Student: What chemical problem does this site pose for a binder?

Tutor: The target is a bacterial DUF3791 domain-containing protein, and its largely helical site mixes greasy side chains with acidic ones. A binder has to cover the hydrophobic patches without stranding the neighboring carboxylates away from water or a polar partner. Every structure and binding outcome here is a prediction from a modeled interface, not a measurement.

Student: The target sequence is MDKKLIRYTVACVNEFAANKSLTEKQAFYYLCNHGAMDFLVEFYDVEHTLSFEDAINDLTLVSQQNGGKIQ

The starting binder, a nanobody numbered sequentially along its chain, is EVQLVESGGGLVQPGGSLRLSCVGSGRGFSDAIVGWYRQAPGQEPEFLARISFLGRSSYADSVKGRFTISRDLAKSTVYLQMDYLKPEDTAVYYCNALLRGGGGEAWGQGTQVTVSS

In silico complex, binder last:
Amino acid sequence: MDKKLIRYTVACVNEFAANKSLTEKQAFYYLCNHGAMDFLVEFYDVEHTLSFEDAINDLTLVSQQNGGKIQ
Amino acid sequence: EVQLVESGGGLVQPGGSLRLSCVGSGRGFSDAIVGWYRQAPGQEPEFLARISFLGRSSYADSVKGRFTISRDLAKSTVYLQMDYLKPEDTAVYYCNALLRGGGGEAWGQGTQVTVSS
């Protein structure tokens, strides 16, 4: 089990929730439903080197590309 | 500003192959995460494949084993090799770049792929 990946993923969900004024549960379901969690896990090697602001922008854009409506 | 231009689309018979190219220009393409999407008329866009500048790739389940994404950083080009094409693959294919440093995203204009007998 990769503890760094898990910790980073949780941090991104929490930061996304704060940024979008969602609960953490809402953010998690939204990101999962729009392919952004898969993106975050698969591209961890790039995403964890970014600021949270940039990572949240990526999650927002990937979600929108897959039908998400949150801006 | 990053600009993307797709090419390589066309008419092909079922079972055939095509290779799409996405040529990127401008600052930021070399460290972008680049992906391919497709959209048929009246349908939602569908994610197909994505590749980072580090060479990691991922695929939608619907195309695993038939499509291959690759990248030539020296030529500023990302490719989508499409094998065993089916009529259901008929769509406009778009490349997309997720840009670093708050640059947002860029999209190409699309290239038509038509698979019919």
């Amino acid at each position: 089990m990769d503890k760094k990946l898990i910790r980073y993923t949780v941090a991104c969900v929490n930061e996304f929730a704060a940024n979008k004024s969602l609960t953490e549960k809402q953010a998690f379901y939204y990101l999962c439903n729009h392919g952004a969690m898969d993106f975050l896990v698969e591209f961890y090697d790039v995403e964890h080197t970014l600021s949270f602001e940039d990572a949240i922008n990526d999650l927002t854009l990937v979600s929108q590309q897959n039908g998400g409506k949150i801006q | 500003e990053v600009q993307l231009v797709e090419s390589g689309g066309g008419l092909v018979q079922p079972g055939g192959s095509l290779r799409l190219s996405c040529v990127g220009s401008g600052r930021g393409f070399s460290d972008a995460i680049v992906g391919w999407y497709r959209q048929a008329p009246g349908q939602e866009p569908e994610f197909l494949a994505r590749i980072s500048f580090l060479g990691r790739s991922s695929y939608a389940d619907s195309v695993k084993g038939r499509f291959t994404i690759s990248r030539d950083l020296a030529k500023s080009t990302v490719y989508l090799q499409m094998d065993y094409l089916k009529p259901e693959d008929t769509a406009v294919y778009y490349c997309n770049a997720l840009l670093r440093g708050g640059g947002g995203e860029a999209w190409g204009q699309g290239t038509q792929v038509t698979v019919s007998s």

How do they meet?

Tutor: The binder's Ile33 in CDR1 and its CDR2 loop cover the target's Phe39, Phe43 and Val46, beside Glu42 and Asp45. CDR3 reaches the target's Glu47, Leu50, Asp58 and Leu61, and joins two framework residues around the target's Gln65.

Student: Is the binder's Arg56Thr variant, in CDR2, stronger or weaker than the start?

Tutor: Much stronger, by prediction, and it becomes the reference, the best design so far. Arg56 makes a salt bridge with the target's Asp45 and a hydrogen bond to the Glu42 backbone. Thr56 gives up both and rests against the target's Phe43. A short, branched side chain probably suits that ring better than a long, flexible one.

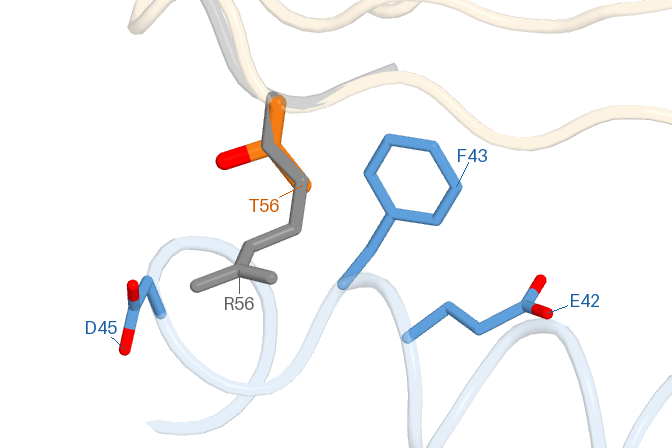
Arg56Thr beside the target's Glu42, Phe43 and Asp45, with the old side chain gray, the new one orange and target residues blue. In every panel, a dashed line is a polar contact in that particular model; the description keeps to bonds found in a majority of the models.

Student: Does Ile51Leu in CDR2, with Arg100Asp in CDR3, damage the interface?

Tutor: Yes, binding likely suffers badly, and no reliable pose emerges. Ile51 only grazes the target's Phe43, but Arg100 forms salt bridges with the target's Glu47 and Asp58 and leans on Leu50. Aspartate could be repelled by those acids, though the changes aren't separated.

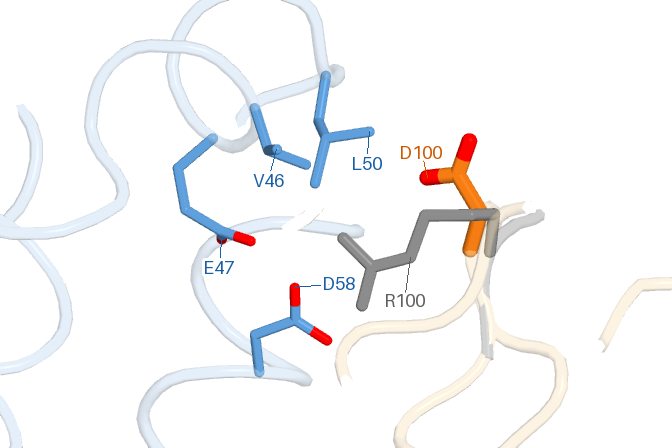
Arg100Asp, overlaid on the earlier pose, near the target's Val46, Glu47, Leu50 and Asp58.

Student: Is Ile51Val with Arg100Tyr bad news for binding?

Tutor: Yes, very bad news in the prediction, again without a dependable pose. Tyrosine cannot reproduce arginine's salt bridges, and its large ring may fit poorly among the target's acids. Shortening Ile51 could also disturb CDR2.

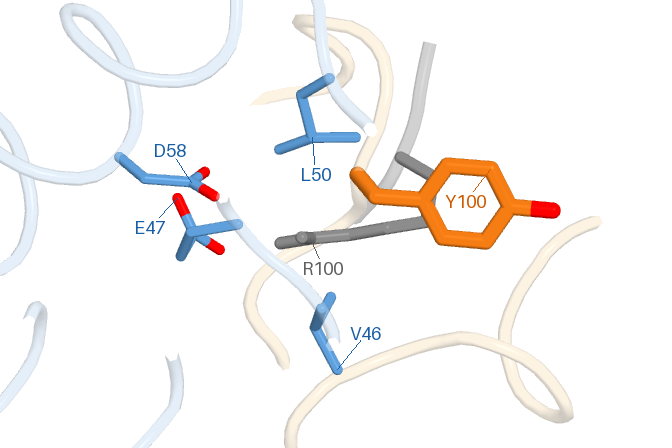
Arg100Tyr, overlaid on the earlier pose, near the target's Val46, Glu47, Leu50 and Asp58.

Student: Are Thr56Leu and Ser57Leu tolerated without loss of affinity?

Tutor: No, predicted affinity drops sharply, and the binder has no clear placement. In the reference, Thr56 lies on the target's Phe43 and Ser57 just brushes it. Two leucines may crowd that spot, even though greasy groups generally suit a phenyl ring.

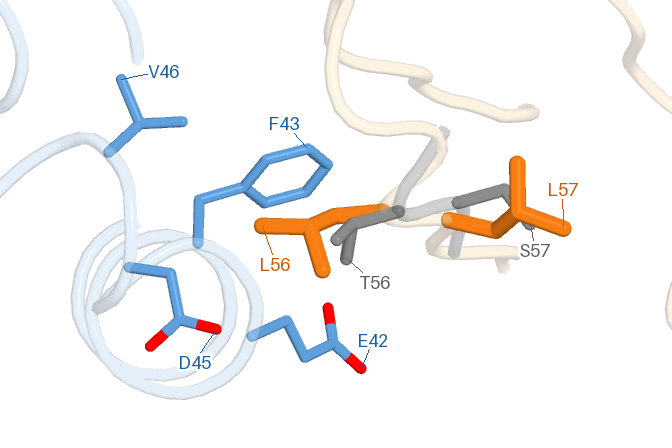
Thr56Leu and Ser57Leu with the target's Glu42, Phe43, Asp45 and Val46.

Student: Do Phe53Tyr and Leu54Lys, both in CDR2, make a stronger or weaker binder?

Tutor: A stronger one in the model, so both enter the reference. Tyr53 covers the target's Val46 as phenylalanine does. Leu54 rests on Asp45 and Val46, while Lys54 keeps the Val46 contact and hydrogen-bonds to the Asp45 backbone. The binder's Ser58 stops packing against Glu42. Lysine's greasy stem and charged tip plausibly suit this mixed surface, but the gain belongs to the pair.

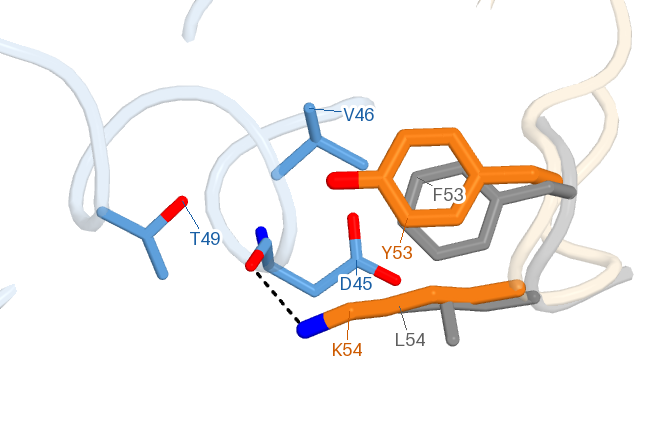
Leu54Lys and Phe53Tyr with the target's Asp45, Val46 and Thr49.

Student: Does Arg50Tyr, in CDR2, harm the interface?

Tutor: Yes, binding likely suffers severely, with no trustworthy pose. Arg50 lies against the target's Phe39 and Phe43. Arginine can bend along aromatic rings and offer them a flat, positive group, which a rigid, neutral tyrosine probably cannot imitate.

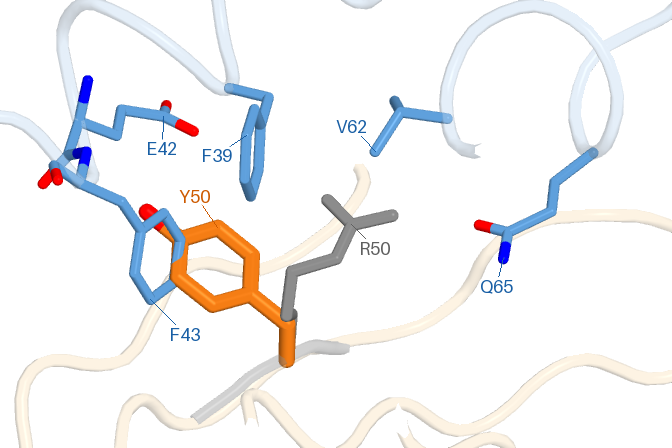
Arg50Tyr, overlaid on the earlier pose, near the target's Phe39, Glu42, Phe43, Val62 and Gln65.

Student: Is Lys54Phe, together with Leu98Ile in CDR3, bad news?

Tutor: Yes, the predicted loss is large. Phe54 touches the target's Asp45 and Val46 but lacks lysine's backbone hydrogen bond. The binder's Thr56, which hydrogen-bonds to Asp45 in the reference, loses that bond too, though Ser58 regains its packing on Glu42. Leu98 sits against the target's Phe39 and Leu61, whereas Ile98 only skims Asp58, Leu61, Val62 and Gln65. Branching nearer the backbone may spoil that fit.

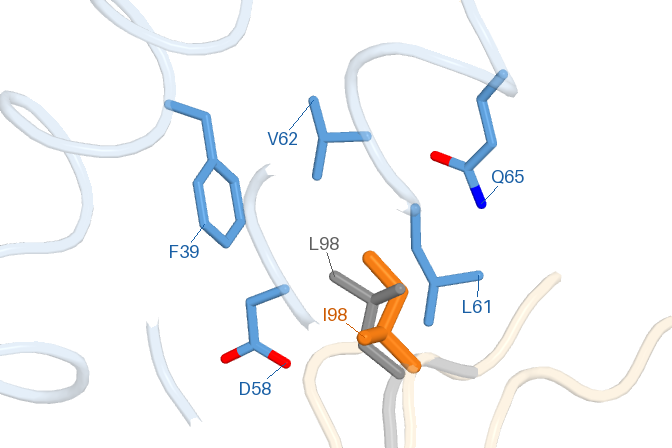
Leu98Ile with the target's Phe39, Asp58, Leu61, Val62 and Gln65.

Student: Is Leu98Phe tolerated alongside Gly101Gln, also in CDR3?

Tutor: No, much of the predicted affinity is lost, and the binder docks differently. Phe98 meets the target's Phe39, Phe43 and Val62 but leaves Leu61. Gly101 grazes the target's Asp54, while Gln101 grazes Leu61 and Gln65. Added bulk at either position may force the shift.

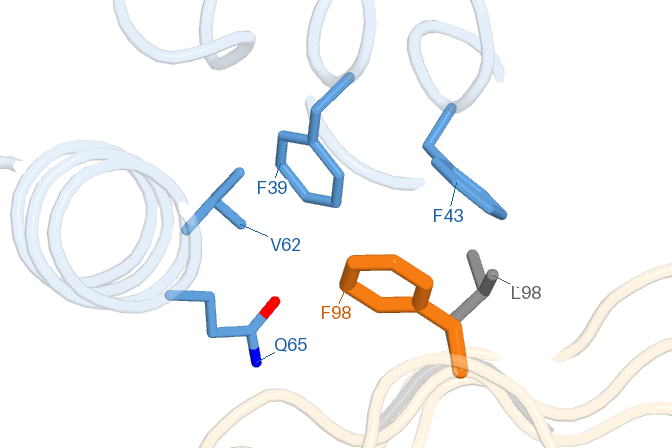
Leu98Phe, with the old binder overlaid on the new pose, near the target's Phe39, Phe43, Val62 and Gln65.

Student: Is Asn96Gln with Arg100Tyr, both in CDR3, stronger or weaker than the reference?

Tutor: Far weaker by prediction, with no settled pose. Asn96 hydrogen-bonds to the target's Gln65, and an extra carbon could misplace its amide. Tyr100 features in a second large loss, which casts suspicion on it without isolating it.

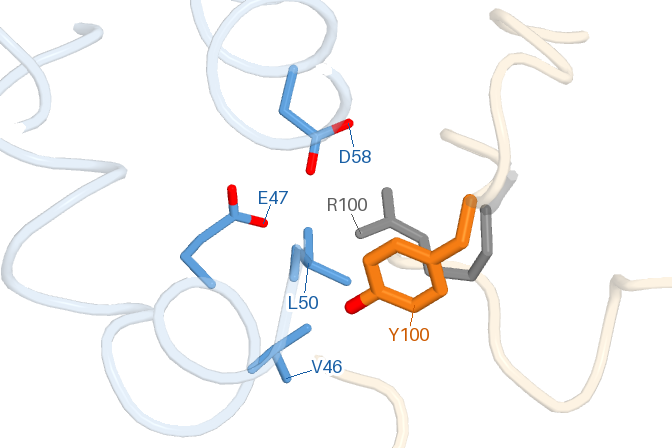
Arg100Tyr, overlaid on the earlier pose, beside the target's Val46, Glu47, Leu50 and Asp58.

Student: Do Asn96Asp and Arg100Gln damage the interface?

Tutor: Yes, binding likely suffers greatly, and no convincing complex forms. Asp96 removes a hydrogen-bond donor next to the target's Gln65, and Gln100 gives up the salt bridges to Glu47 and Asp58. Together they also make the binder more negative toward an acidic site, which may contribute.

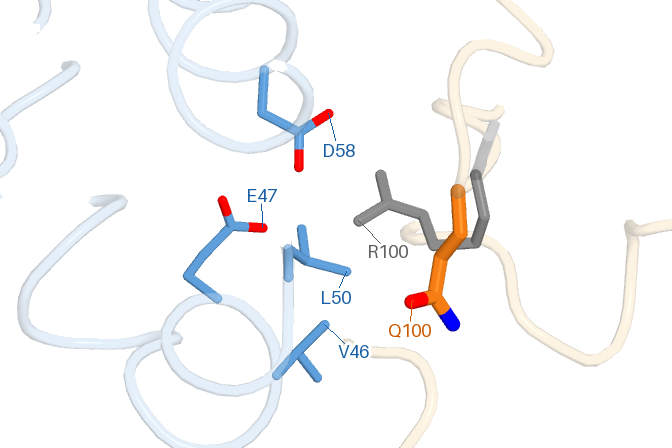
Arg100Gln, overlaid on the earlier pose, near the target's Val46, Glu47, Leu50 and Asp58.

Student: Are Tyr53Leu and Thr56Met bad news for binding?

Tutor: Yes, very bad in the model, which leaves the pose unresolved. Leucine removes the ring covering the target's Val46. Methionine is longer than threonine and lacks its hydroxyl, so it may fit poorly on Phe43 and forfeit the bond to Asp45. Either change could be responsible.

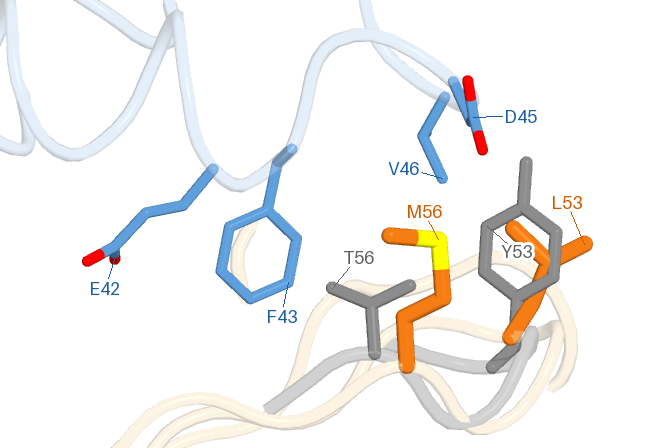
Thr56Met and Tyr53Leu with the target's Glu42, Phe43, Asp45 and Val46.

Student: Does CDR3 tolerate Gly102His and Glu105His?

Tutor: No, predicted affinity falls steeply. Gly102 lightly touches the target's Asp54 and Asn57, while His102 finds no lasting partner. His105 keeps glutamate's contact with the target's Leu61 but loses its hydrogen bond to Gln65. That missing bond may matter, as may the loss of glycine's flexibility.

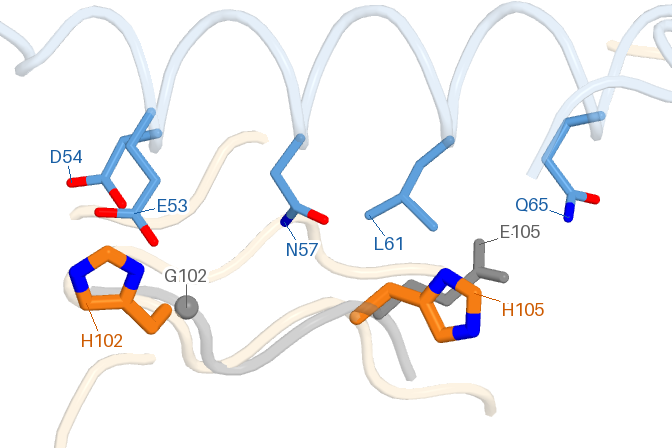
Glu105His and Gly102His with the target's Glu53, Asp54, Asn57, Leu61 and Gln65.

Student: Is the Ser52Arg variant, in CDR2, stronger or weaker?

Tutor: Much weaker in the prediction, without a credible pose. Little Ser52 tucks against the target's Phe43. Arginine might seem attractive with acids nearby, but there is probably no room for it.

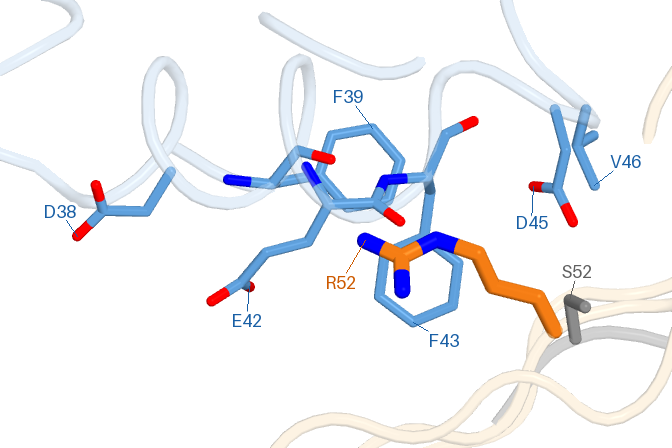
Ser52Arg, overlaid on the earlier pose, near the target's Asp38, Phe39, Glu42, Phe43, Asp45 and Val46.

Student: Does restoring two starting residues, with Lys54Leu and Thr56Arg, hurt the interface?

Tutor: Yes, binding likely suffers heavily. Leu54 rests on the target's Asp45 and Val46 without lysine's hydrogen bond. Arg56 bonds to the Glu42 backbone but gives up threonine's contacts with Phe43 and Asp45. Both hydrogen bonds to Asp45 disappear, which plausibly loosens CDR2.

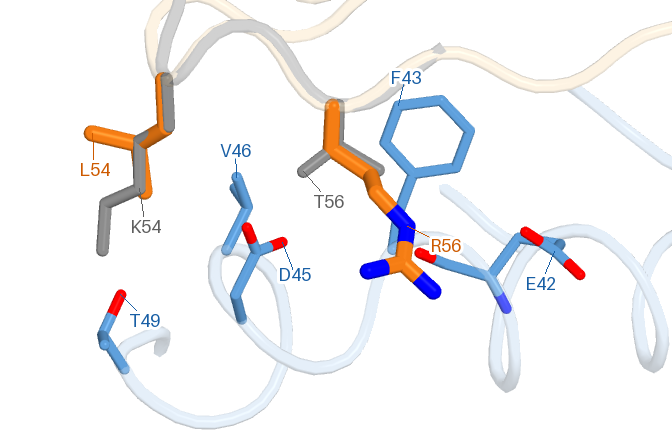
Thr56Arg and Lys54Leu with the target's Glu42, Phe43, Asp45, Val46 and Thr49.

Student: Is Thr56Arg bad news on its own?

Tutor: Yes, the predicted loss is clear, though smaller. Arg56 only brushes the target's Glu42, Phe43 and Asp45. The binder's Ser58 gains packing on Glu42, but Lys54 slips off Val46 and Arg100 off Leu50. This isolates threonine's advantage, and the milder loss suggests that Lys54 helps too, at least beside Arg56.

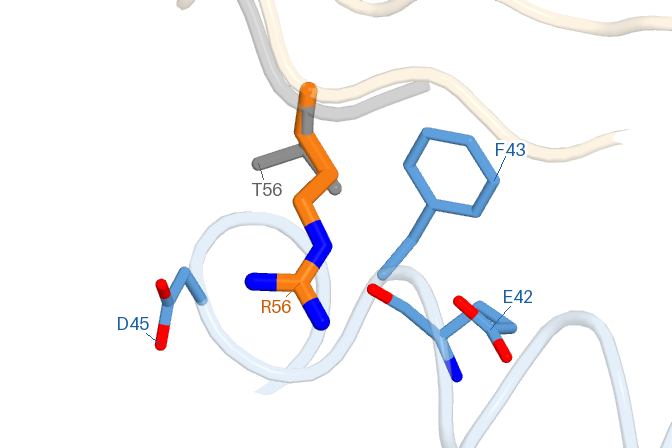
Thr56Arg with the target's Glu42, Phe43 and Asp45.

Student: Is Gly104Asp, in CDR3, tolerated?

Tutor: No, predicted affinity is far lower and the pose is uncertain. Gly104 hardly meets the target's Leu61, so the contacts explain little. The loop may need glycine's backbone freedom, or a carboxylate may be unwelcome beside that leucine.

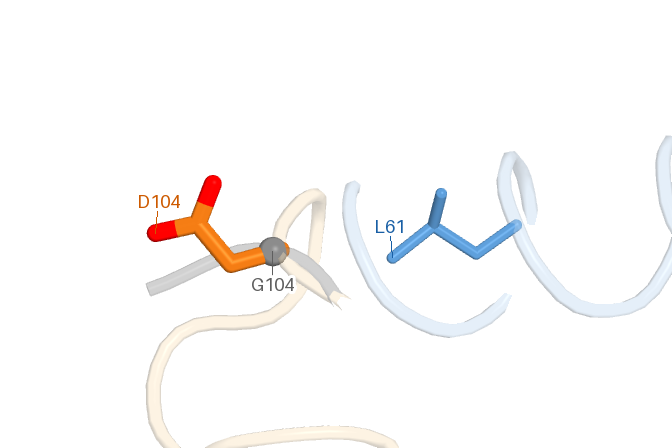
Gly104Asp, overlaid on the earlier pose, near the target's Leu61.

Student: Is Arg100His with Glu105Asp stronger or weaker than the reference?

Tutor: Stronger by prediction, and both changes are kept. His100 gives up the salt bridges to the target's Glu47 and Asp58, but stays on Leu50, adds contact with Asp54 and hydrogen-bonds to Asp58. Asp105 preserves glutamate's contact with Leu61 and bond to Gln65. A compact polar ring may fit well enough to replace the salt bridges, though neither change can be credited alone.

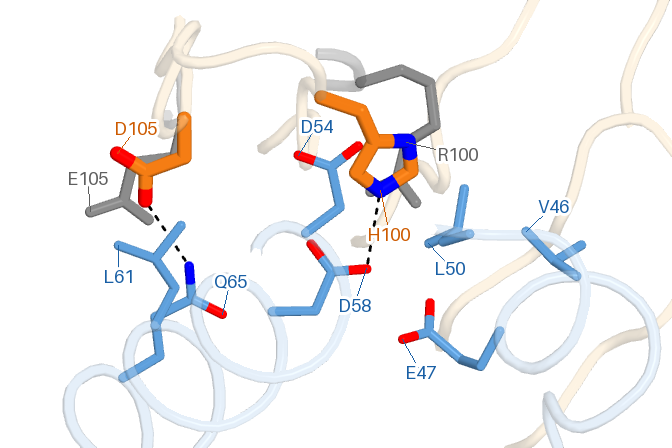
Arg100His and Glu105Asp with the target's Val46, Glu47, Leu50, Asp54, Asp58, Leu61 and Gln65.

Student: Which design is best overall?

Tutor: That last variant, carrying Phe53Tyr, Leu54Lys, Arg56Thr, Arg100His and Glu105Asp. It is predicted to bind far better than the start, with a confidently modeled interface in which the binder's Gly101 backbone also hydrogen-bonds to the target's Asp54.

Its sequence is EVQLVESGGGLVQPGGSLRLSCVGSGRGFSDAIVGWYRQAPGQEPEFLARISYKGTSSYADSVKGRFTISRDLAKSTVYLQMDYLKPEDTAVYYCNALLHGGGGDAWGQGTQVTVSS

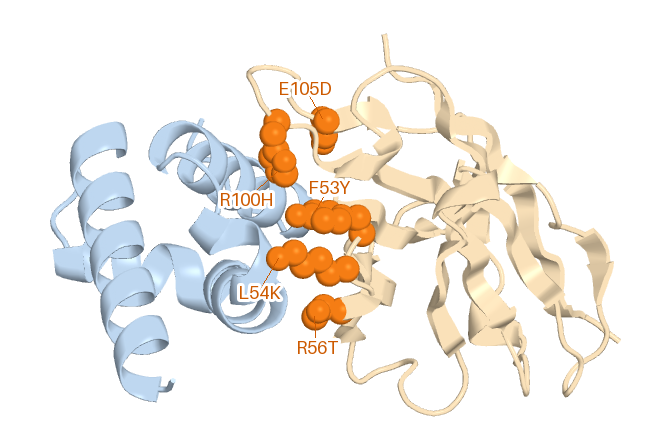
The final complex, with the target pale blue, the binder pale orange and side chains that differ from the start as orange spheres.

Student: So what does this target want from a binder?

Tutor: The predictions favor close cover of its Phe39, Phe43 and Val46 by the binder's Ile33, Arg50, a small Ser52 and an aromatic residue at 53. At the acidic edge, they favor Lys54 and a short Thr56, each combining packing with a hydrogen bond to the target's Asp45, while Ser58 bonds to Glu42.

In CDR3, they favor leucine at 98, against the target's Phe39 and Leu61, and histidine at 100, touching Leu50 and bonding to Asp58, in company with Asp105. The target's Gln65 is held by hydrogen bonds from the binder's Tyr37, Asn96 and a carboxylate at 105, with Trp107 packed alongside.

Single changes argue against tyrosine at 50, arginine at 52 or 56, and aspartate at 104. Paired changes warn, less firmly, against long greasy residues at 56, replacing Ile51, Asn96, Leu98, Gly101 or Gly102, and aspartate, tyrosine or glutamine at 100. Although the site is acidic, the predictions favor side chains that fit closely and place a hydrogen bond well over simply adding positive charge.